# A nanobody interface on a Planococcaceae branched-chain amino acid aminotransferase

A surface that mixes carboxylates with aromatic and aliphatic side chains poses a chemical problem, because a binder must cover the nonpolar groups without leaving nearby charges buried and unpaired. The site examined here, on a branched-chain amino acid aminotransferase from Planococcaceae, presented such a mixture across strands and loops. All structures and binding outcomes were predicted by computation, and none was measured.

Target sequence: MTTHFEVYSKETDELLHSFTQQDLSKAMSYFNDHLDHYLYVSKPEYQDFRIEGFVLETDDIFRFYNVLIGIYIPKSKMEIVKNEIDSIWNNPDFRYAFTYDANEGVAELNLPLNYLQGFDPTSSIETTIAFVESILKKFASSF

Starting nanobody (VHH) sequence: QVQLQESGGGLVQPGGSLRLSCAASGTFFRIHSMGWYRQAPGKERELVASISPIGETIYAESVEGRFTISRDNVKNTLYLQMNSLKPEDTAMYYCRDYFHGSWGQGTQVTVSS

A model of the two together, with the target as the first chain:
């Protein structure tokens, strides 16, 4: 397994191209200019987080920067993830979406970054990936 | 690959109510922003309501106060509660998954005058 930064069409799930290092240095606003695309990020070390990878995209209707993650943990361990996210969650009216898919054995997390303490929406894609990875490391330390 | 299946349409008198459902199925990343659209004969498809995965909502002016969009993330099902129905609400109603850009086949709502 190698490191991948793959851009896909939302409509077709077709791989369009891979990001270069220059692409990763672009601001997160890149996703606002490409609402029909998502970035799939995967690295070999993500196995230690119990994930294969995660999706970055902009929700084209509600316009938050969104992370989609499938976490391969038992349902009983979802509370670890909830506790960590709740400690930095900044929306008093709504909660992030986090559900368990028993058929696939995966906890599905839909996480709007704009409601997380410490997220800077003006930062680069690379900096944002590092922010997501820091959160994943905190979950994984308690699995 | 998200599949969308609408249900709950029918014939109703003005002032009546209906509840539409849209079952979503797929293999991965199934919880996305979704919405209801409608298309009356001879008109373009128009937005009725949208809901984010966390429950934020947007409504068309023509339905606000009368229609309520909601979702059940465990069942991956989208709902539209339609109250105080008017003849102008007569249309084919479509469910949409905004991430995949997918549409259902639609369910007919007819409000008799």
């Amino acid at each position: 397994m190698t490191t991948h930064f793959e851009v896909y069409s939302k409509e077709t799930d077709e791989l369009l191209h891979s990001f270069t290092q220059q692409d990763l240095s672009k601001a997160m606003s890149y996703f606002n200019d490409h609402l029909d695309h998502y970035l799939y990020v995967s690295k070999p070390e993500y196995q230690d987080f119990r994930i294969e990878g995660f999706v970055l995209e902009t929700d084209d209707i509600f316009r938050f920067y969104n992370v989609l993650i499938g976490i391969y943990i038992p349902k009983s361990k979802m509370e670890i993830v909830k506790n960590e996210i709740d400690s930095i969650w900044n929306n008093p009216d709504f909660r992030y979406a986090f559900t368990y898919d028993a058929n696939e054995g995966v906890a599905e997390l839909n996480l709007p970054l704009n409601y997380l303490q410490g997220f800077d929406p003006t930062s680069s894609i690379e900096t944002t990936i590092a922010f997501v990875e820091s959160i994943l490391k905190k979950f994984a330390s308690s699995f | 690959q998200v599949q969308l299946q609408e249900s709950g349409g029918g014939l109703v008198q003005p002032g009546g109510s209906l509840r539409l459902s849209c079952a979503a199925s797929g293999t991965f990343f199934r919880i996305h922003s979704m919405g209801w659209y409608r298309q009356a004969p001879g008109k373009e498809r128009e937005l009725v309501a949208s809901i984010s995965p966390i429950g934020e909502t947007i409504y068309a002016e023509s339905v606000e106060g009368r229609f309520t969009i909601s979702r059940d993330n465990v069942k991956n099902t989208l709902y539209l509660q339609m109250n105080s129905l008017k003849p102008e609400d007569t249309a084919m109603y479509y469910c949409r998954d905004y991430f995949h850009g997918s549409w259902g086949q639609g369910t007919q709502v007819t409000v008799s005058s």

Residues were numbered sequentially along each chain, without an antibody numbering scheme. Each trial applied mutations to the working design, meaning the best nanobody up to that point, and was judged against it.

## The three binding loops

Trial 1 changed arginine 30 to phenylalanine in CDR1 and isoleucine 51 to leucine in CDR2, and computed binding was essentially unaltered. Position 30 exchanged a salt bridge with target Asp101 for packing against Leu68, Ile69 and Glu108, while binder Phe29 lost target Leu68 and Ile69. Binder Arg96 gained a salt bridge to target Asp60, and position 51 only grazed target Phe62 in either form. Gains and losses may have cancelled, and the mutations were not kept.

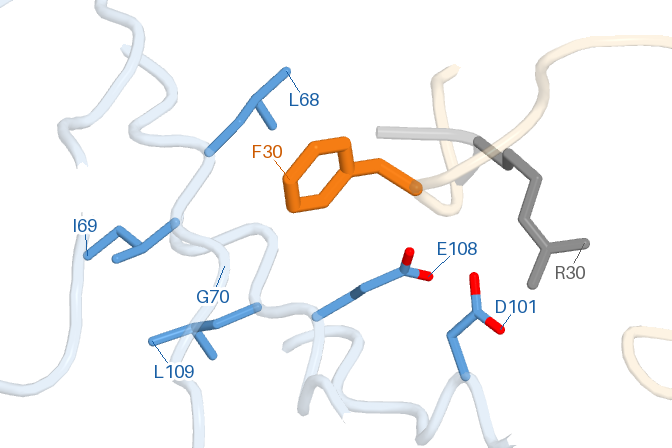
Arginine 30 to phenylalanine near target Leu68, Ile69, Asp101 and Glu108, with the old side chain gray, the new one orange and target residues blue. These views use one predicted model apiece and draw its polar contacts as dashes; some don't hold up in repeat predictions, and the text doesn't count them.

In trial 2, proline 53 to serine in CDR2 and phenylalanine 99 to tyrosine in CDR3 made for an unchanged binder in the prediction. Ser53 loosened the contact with target Asn110. Tyr99 lost target Val55 but still lay against Lys10, Tyr38, Glu57 and Leu68, and its hydroxyl found no hydrogen-bond partner on the target. The starting sequence remained the working design.

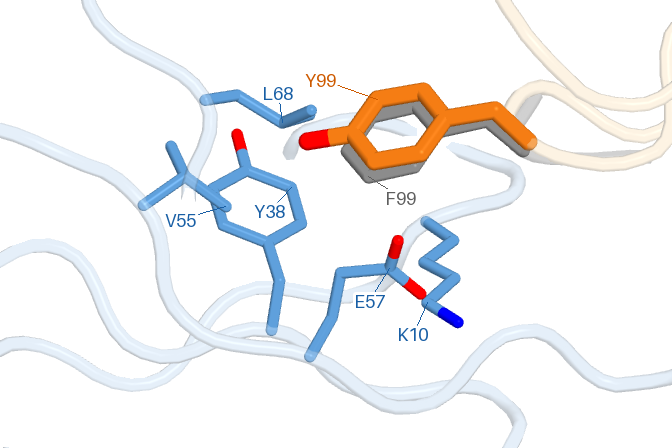
Phenylalanine 99 to tyrosine among target Lys10, Tyr38, Val55, Glu57 and Leu68.

Trial 3 combined proline 53 to alanine with glutamate 56 to isoleucine, both in CDR2, and the variant was expected to bind more avidly than the working design. Ala53 preserved the packing on target Asn110. Ile56 gave up a hydrogen bond to target Tyr115 but added Phe64 to its contacts with Phe62 and Phe94, and binder Ile54 reached target Trp89. A hydrocarbon plausibly suited these rings better than a carboxylate did, although the mutations were not tested separately. Both were carried forward.

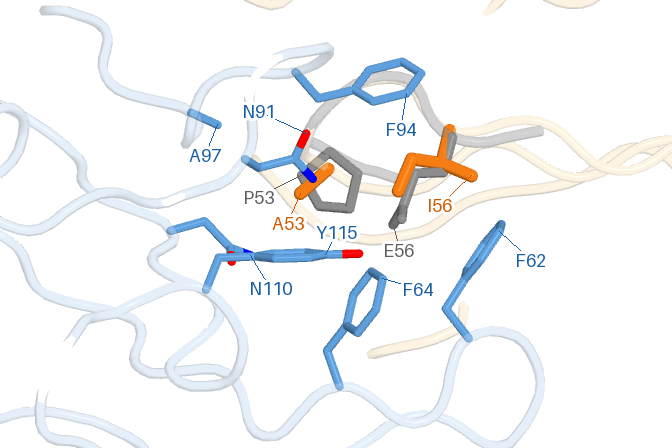
Glutamate 56 to isoleucine and proline 53 to alanine, with target Phe62, Phe64, Phe94, Asn110 and Tyr115.

## Around target Asp59 and Phe62

In trial 4, serine 52 to lysine with phenylalanine 99 to isoleucine appeared to hurt predicted binding severely. Ser52 had rested against target Phe62, and binder Phe99 against target Tyr38, Val55, Glu57 and Leu68. The variant could not be placed reliably, so its contacts offered no explanation. A long, charged lysine may have fitted poorly beside Phe62.

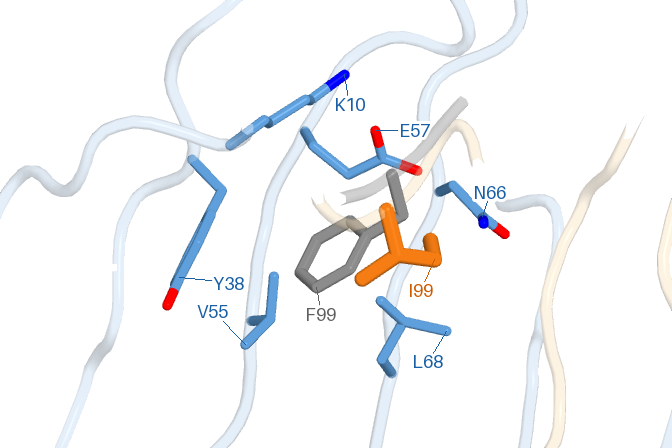
Phenylalanine 99 to isoleucine, with target Tyr38, Val55, Glu57 and Leu68.

With serine 33 to tyrosine in CDR1 and isoleucine 56 to leucine in trial 5, binding was expected to fall far below that of the working design. Ser33 had hydrogen-bonded to target Asp59 while touching Phe62, and Ile56 had covered the target's phenylalanine cluster. No dependable binding geometry emerged, but tyrosine was much the larger change in volume.

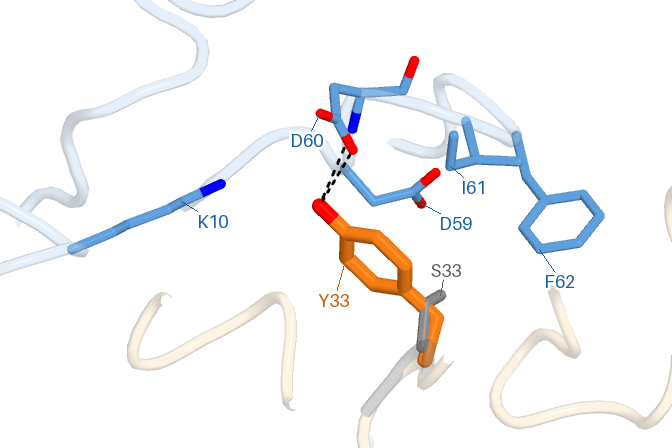
Serine 33 to tyrosine near target Asp59, Asp60, Ile61 and Phe62.

Trial 6 paired serine 33 to tyrosine with isoleucine 54 to leucine, and predicted affinity declined steeply. Ile54 had sat among target Trp89, Phe94, Arg95, Tyr96, Pro112 and Tyr115, and the variant's placement was again uncertain. The shared tyrosine suggested too little room for a ring at position 33, though neither leucine was cleared of blame. Trials 4 to 6 left the working design as it was.

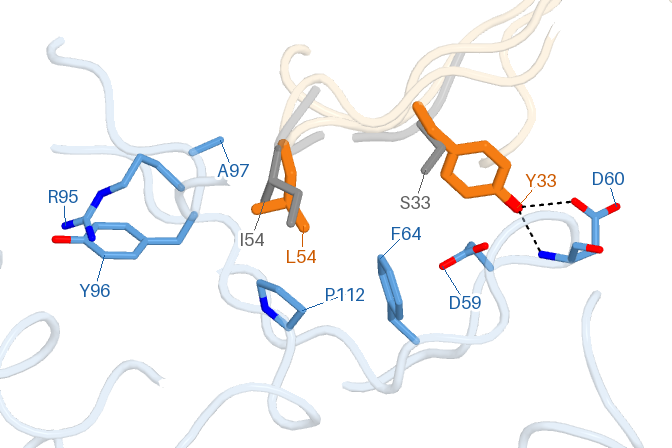
Isoleucine 54 to leucine and serine 33 to tyrosine, with target Asp59, Arg95, Tyr96 and Pro112.

## CDR1 and the strand bearing target Glu108

For trial 7, arginine 30 to phenylalanine with phenylalanine 99 to serine, the computation gave about the same binding. Phe30 again traded the salt bridge to target Asp101 for packing, here on Leu68, Ile69, Gly70 and Glu108. Ser99 merely brushed target Lys10, but binder His32 gained contact with target Leu68 and a hydrogen bond to Glu57, perhaps standing in for the missing ring. Neither mutation was retained.

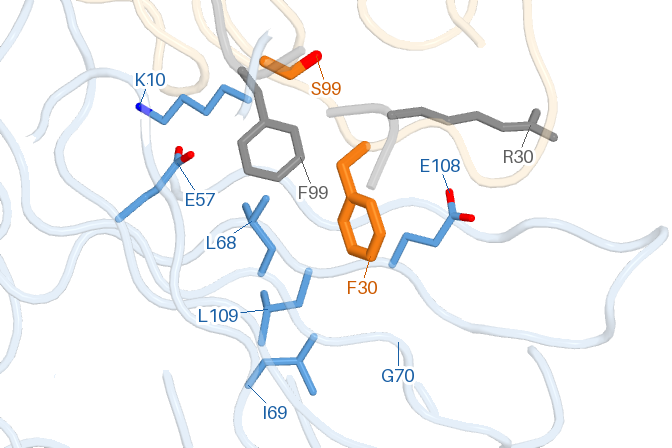
Arginine 30 to phenylalanine and phenylalanine 99 to serine, with target Lys10, Glu57, Leu68, Ile69 and Glu108.

In trial 8, isoleucine 31 to leucine in CDR1 and tyrosine 98 to glutamate in CDR3 made for a better predicted binder. Position 31 kept its backbone hydrogen bond to target Asn110, while its packing moved from Ala97 and Thr99 to Leu68, Glu108, Leu109 and Asn110. Binder Phe28 gained target Glu108 and binder Ile54 gained target Ala97, although contacts with target Val55 were lost. Glu98 touched target Ile61, as the tyrosine had. Leucine, which branches farther from the backbone, may have fitted the strand better, but its share was not isolated. Both mutations entered the working design.

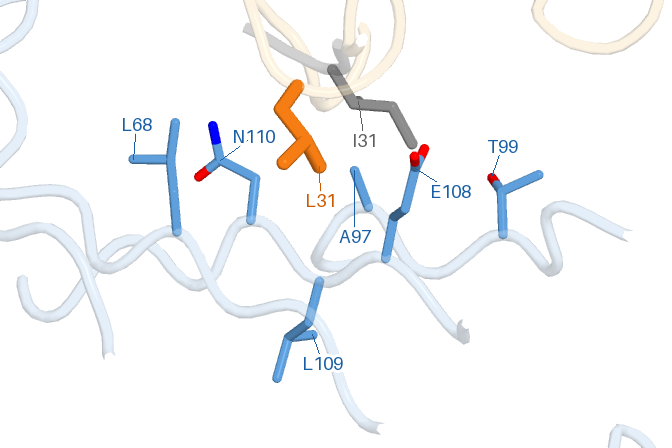
Isoleucine 31 to leucine, with target Leu68, Ala97, Thr99, Glu108, Leu109 and Asn110.

The trial 9 variant, with phenylalanine 28 to serine and leucine 31 to isoleucine in CDR1, was expected to bind less avidly. Ser28 lost target Glu108 and formed no lasting replacement contact. Ile31 held the backbone hydrogen bond but no longer reached target Leu68 or Leu109. Either loss of nonpolar coverage could have contributed, and the pair was discarded.

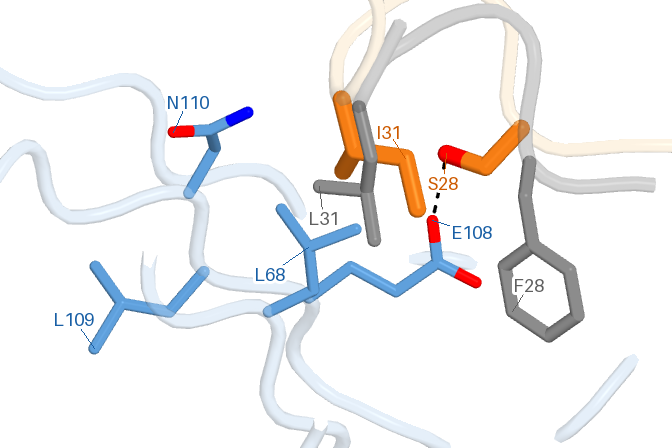
Leucine 31 to isoleucine and phenylalanine 28 to serine, with target Leu68, Glu108, Leu109 and Asn110.

In trial 10, arginine 30 to lysine with threonine 57 to asparagine in CDR2 seemed to damage modelled binding badly. Arg30 by then formed salt bridges with target Asp101 and Glu108, whereas Lys30 kept only the packing on target Thr99. Position 57 stayed marginal, and binder Glu98 came close to the like-charged target Asp60. Arginine's broad guanidinium group probably spanned the carboxylates in a way that lysine's amine could not. The working design stood.

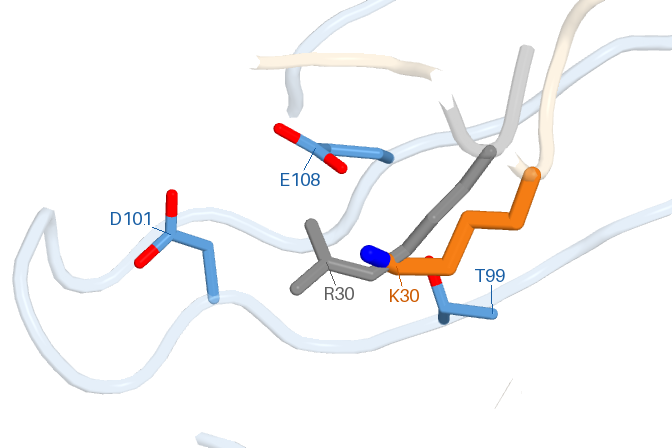
Arginine 30 to lysine beside target Thr99, Asp101 and Glu108.

Once arginine 30 to alanine and serine 33 to isoleucine were introduced in trial 11, binding was expected to decrease sharply. Ala30 lost the salt bridges without the new packing that phenylalanine had supplied earlier. Ile33 touched target Asp59 and Phe62 but could not hydrogen-bond to the carboxylate, and binder Glu98 again approached target Asp60. Unpaired negative charge was a plausible cost, and the variant was dropped.

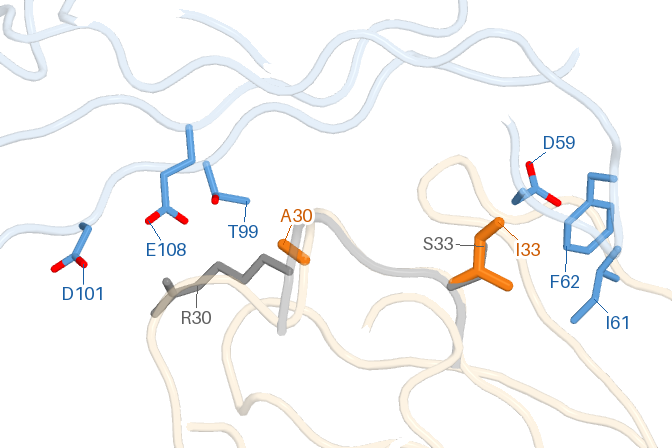
Arginine 30 to alanine and serine 33 to isoleucine, with target Asp59, Phe62, Asp101 and Glu108.

## CDR2 and the target's aromatic residues

Trial 12 introduced phenylalanine 28 to isoleucine and serine 52 to valine, with a large decline in predicted affinity. The original residues had contacted target Glu108 and Phe62, respectively, and no trustworthy complex was obtained for the variant. Together with trial 4, this hinted at limited space around position 52, although each trial carried a second mutation. Both original residues stayed.

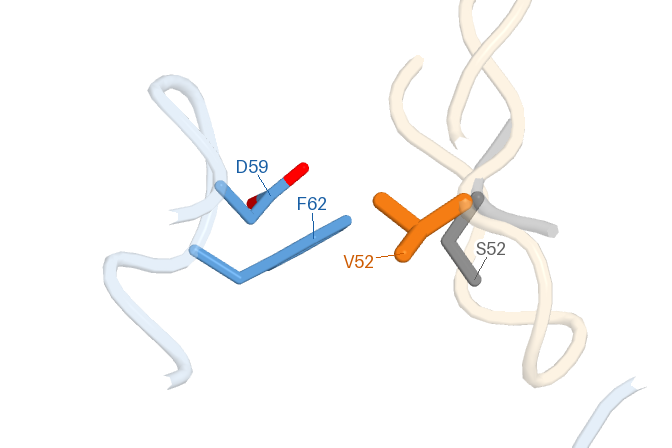
Serine 52 to valine near target Asp59 and Phe62.

Weakening was the computed result for alanine 53 to glycine with isoleucine 56 to glutamine in trial 13. Gly53 only skimmed target Asn110, which the alanine methyl had packed against. Gln56 still met target Phe62, Phe64 and Phe94 and hydrogen-bonded to Tyr115, while binder Phe28 and Leu31 lost target Glu108 and Leu68, respectively. The hydrogen bond apparently did not offset a more flexible loop or a polar group among the rings, and the pair was set aside.

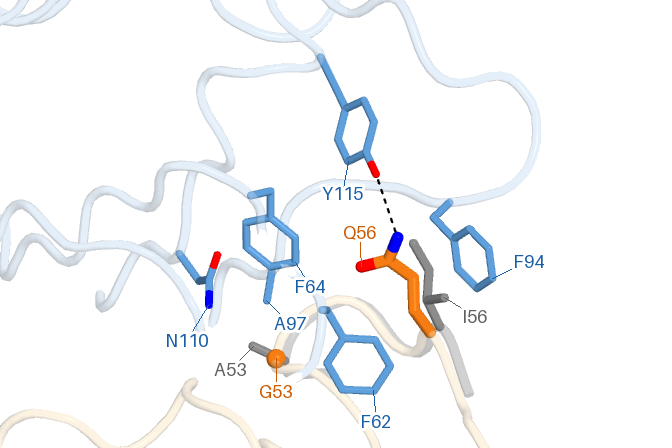
Isoleucine 56 to glutamine and alanine 53 to glycine, with target Phe62, Phe64, Phe94, Asn110 and Tyr115.

In trial 14, isoleucine 54 to serine and phenylalanine 99 to methionine made for a far worse predicted binder, which was not kept. Ser54 lost target Pro112 and Tyr115 and scarcely reached Phe94 through Ala97. Met99 retained target Tyr38 and Leu68 but lost Lys10 and Glu57. Because even serine had been tolerated at position 99 in another setting, the vacated space at position 54 was the likelier cause.

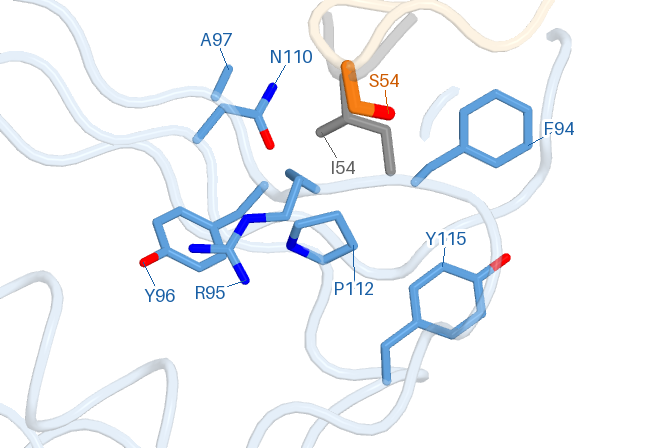
Isoleucine 54 to serine among target Phe94, Arg95, Tyr96, Ala97, Pro112 and Tyr115.

## CDR1 beside target Leu68 and Asn110

With leucine 31 to threonine and serine 33 to asparagine, the trial 15 variant was expected to bind much less avidly and was not adopted. The shorter Thr31 lost target Leu68 but kept the backbone hydrogen bond, and Asn33 still hydrogen-bonded to target Asp59. Binder Ile54 and Ile58 lost target Ala97 and Ile61, respectively. These modest changes did not fully explain the size of the drop.

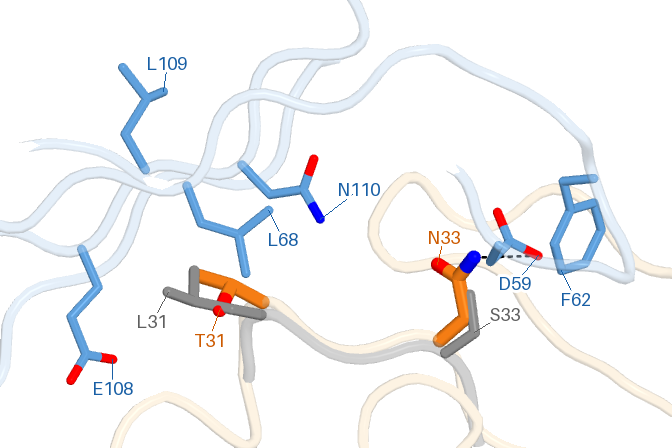
Leucine 31 to threonine and serine 33 to asparagine, with target Asp59, Phe62, Leu68 and Asn110.

In trial 16, arginine 30 to asparagine with leucine 31 to lysine appeared to impair predicted binding greatly. Asn30 had no persistent target contact. Lys31 touched target Thr99 and formed a salt bridge with Glu108, but lost the leucine's packing and the backbone hydrogen bond to Asn110. The relocated charge seemingly could not replace the original interactions, and the working design was retained.

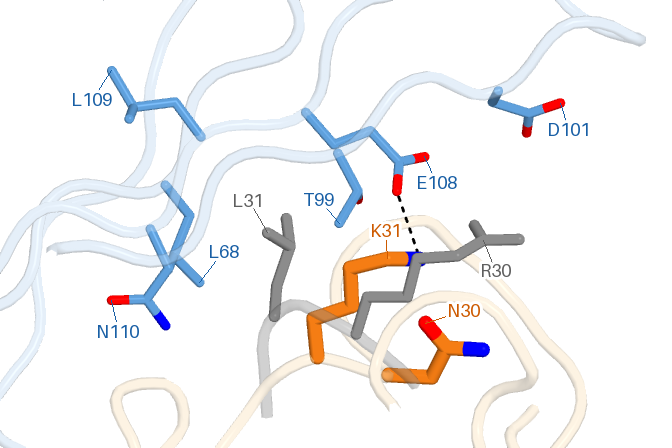
Leucine 31 to lysine and arginine 30 to asparagine, with target Leu68, Thr99, Asp101, Glu108 and Asn110.

## The interface as a whole

The best design overall came from trial 8 and combined isoleucine 31 to leucine, proline 53 to alanine, glutamate 56 to isoleucine and tyrosine 98 to glutamate. It was predicted to bind far better than the starting nanobody, with moderate confidence in the modelled interface.

Final sequence: QVQLQESGGGLVQPGGSLRLSCAASGTFFRLHSMGWYRQAPGKERELVASISAIGITIYAESVEGRFTISRDNVKNTLYLQMNSLKPEDTAMYYCRDEFHGSWGQGTQVTVSS

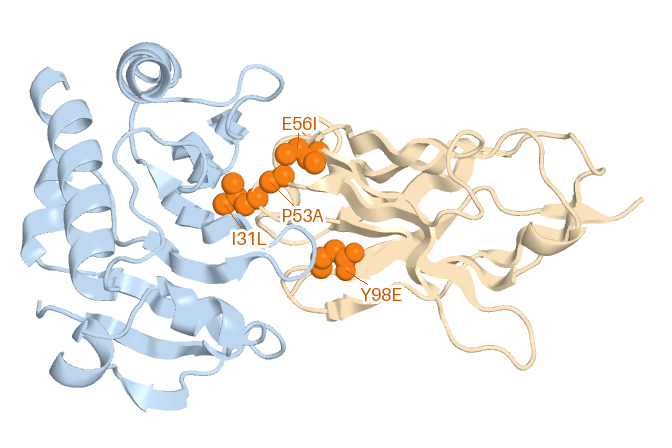
The whole final complex, with the target pale blue, the binder pale orange and side chains differing from the start as orange spheres.

Although mutations were always tested in pairs, the predictions favored a consistent pattern. In CDR2, isoleucines at 54 and 56 covered the target's nonpolar patch around Phe62, Phe94, Pro112 and Tyr115, with alanine at 53 against target Asn110. In CDR1, the preferred residues were phenylalanine at 28 against target Glu108, arginine at 30 bridging Asp101 and Glu108, and leucine at 31 reaching Leu68 while its backbone bonded to Asn110. Small serines were favored at 33, beside target Asp59, and at 52, beside Phe62. Binder Phe99 contributed packing but appeared more replaceable.

The predictions argued against larger side chains at 33 and 52, polar replacements at 31 and 54, and removal of Arg30 without compensating packing. They also suggested caution about bringing binder Glu98 close to target Asp60.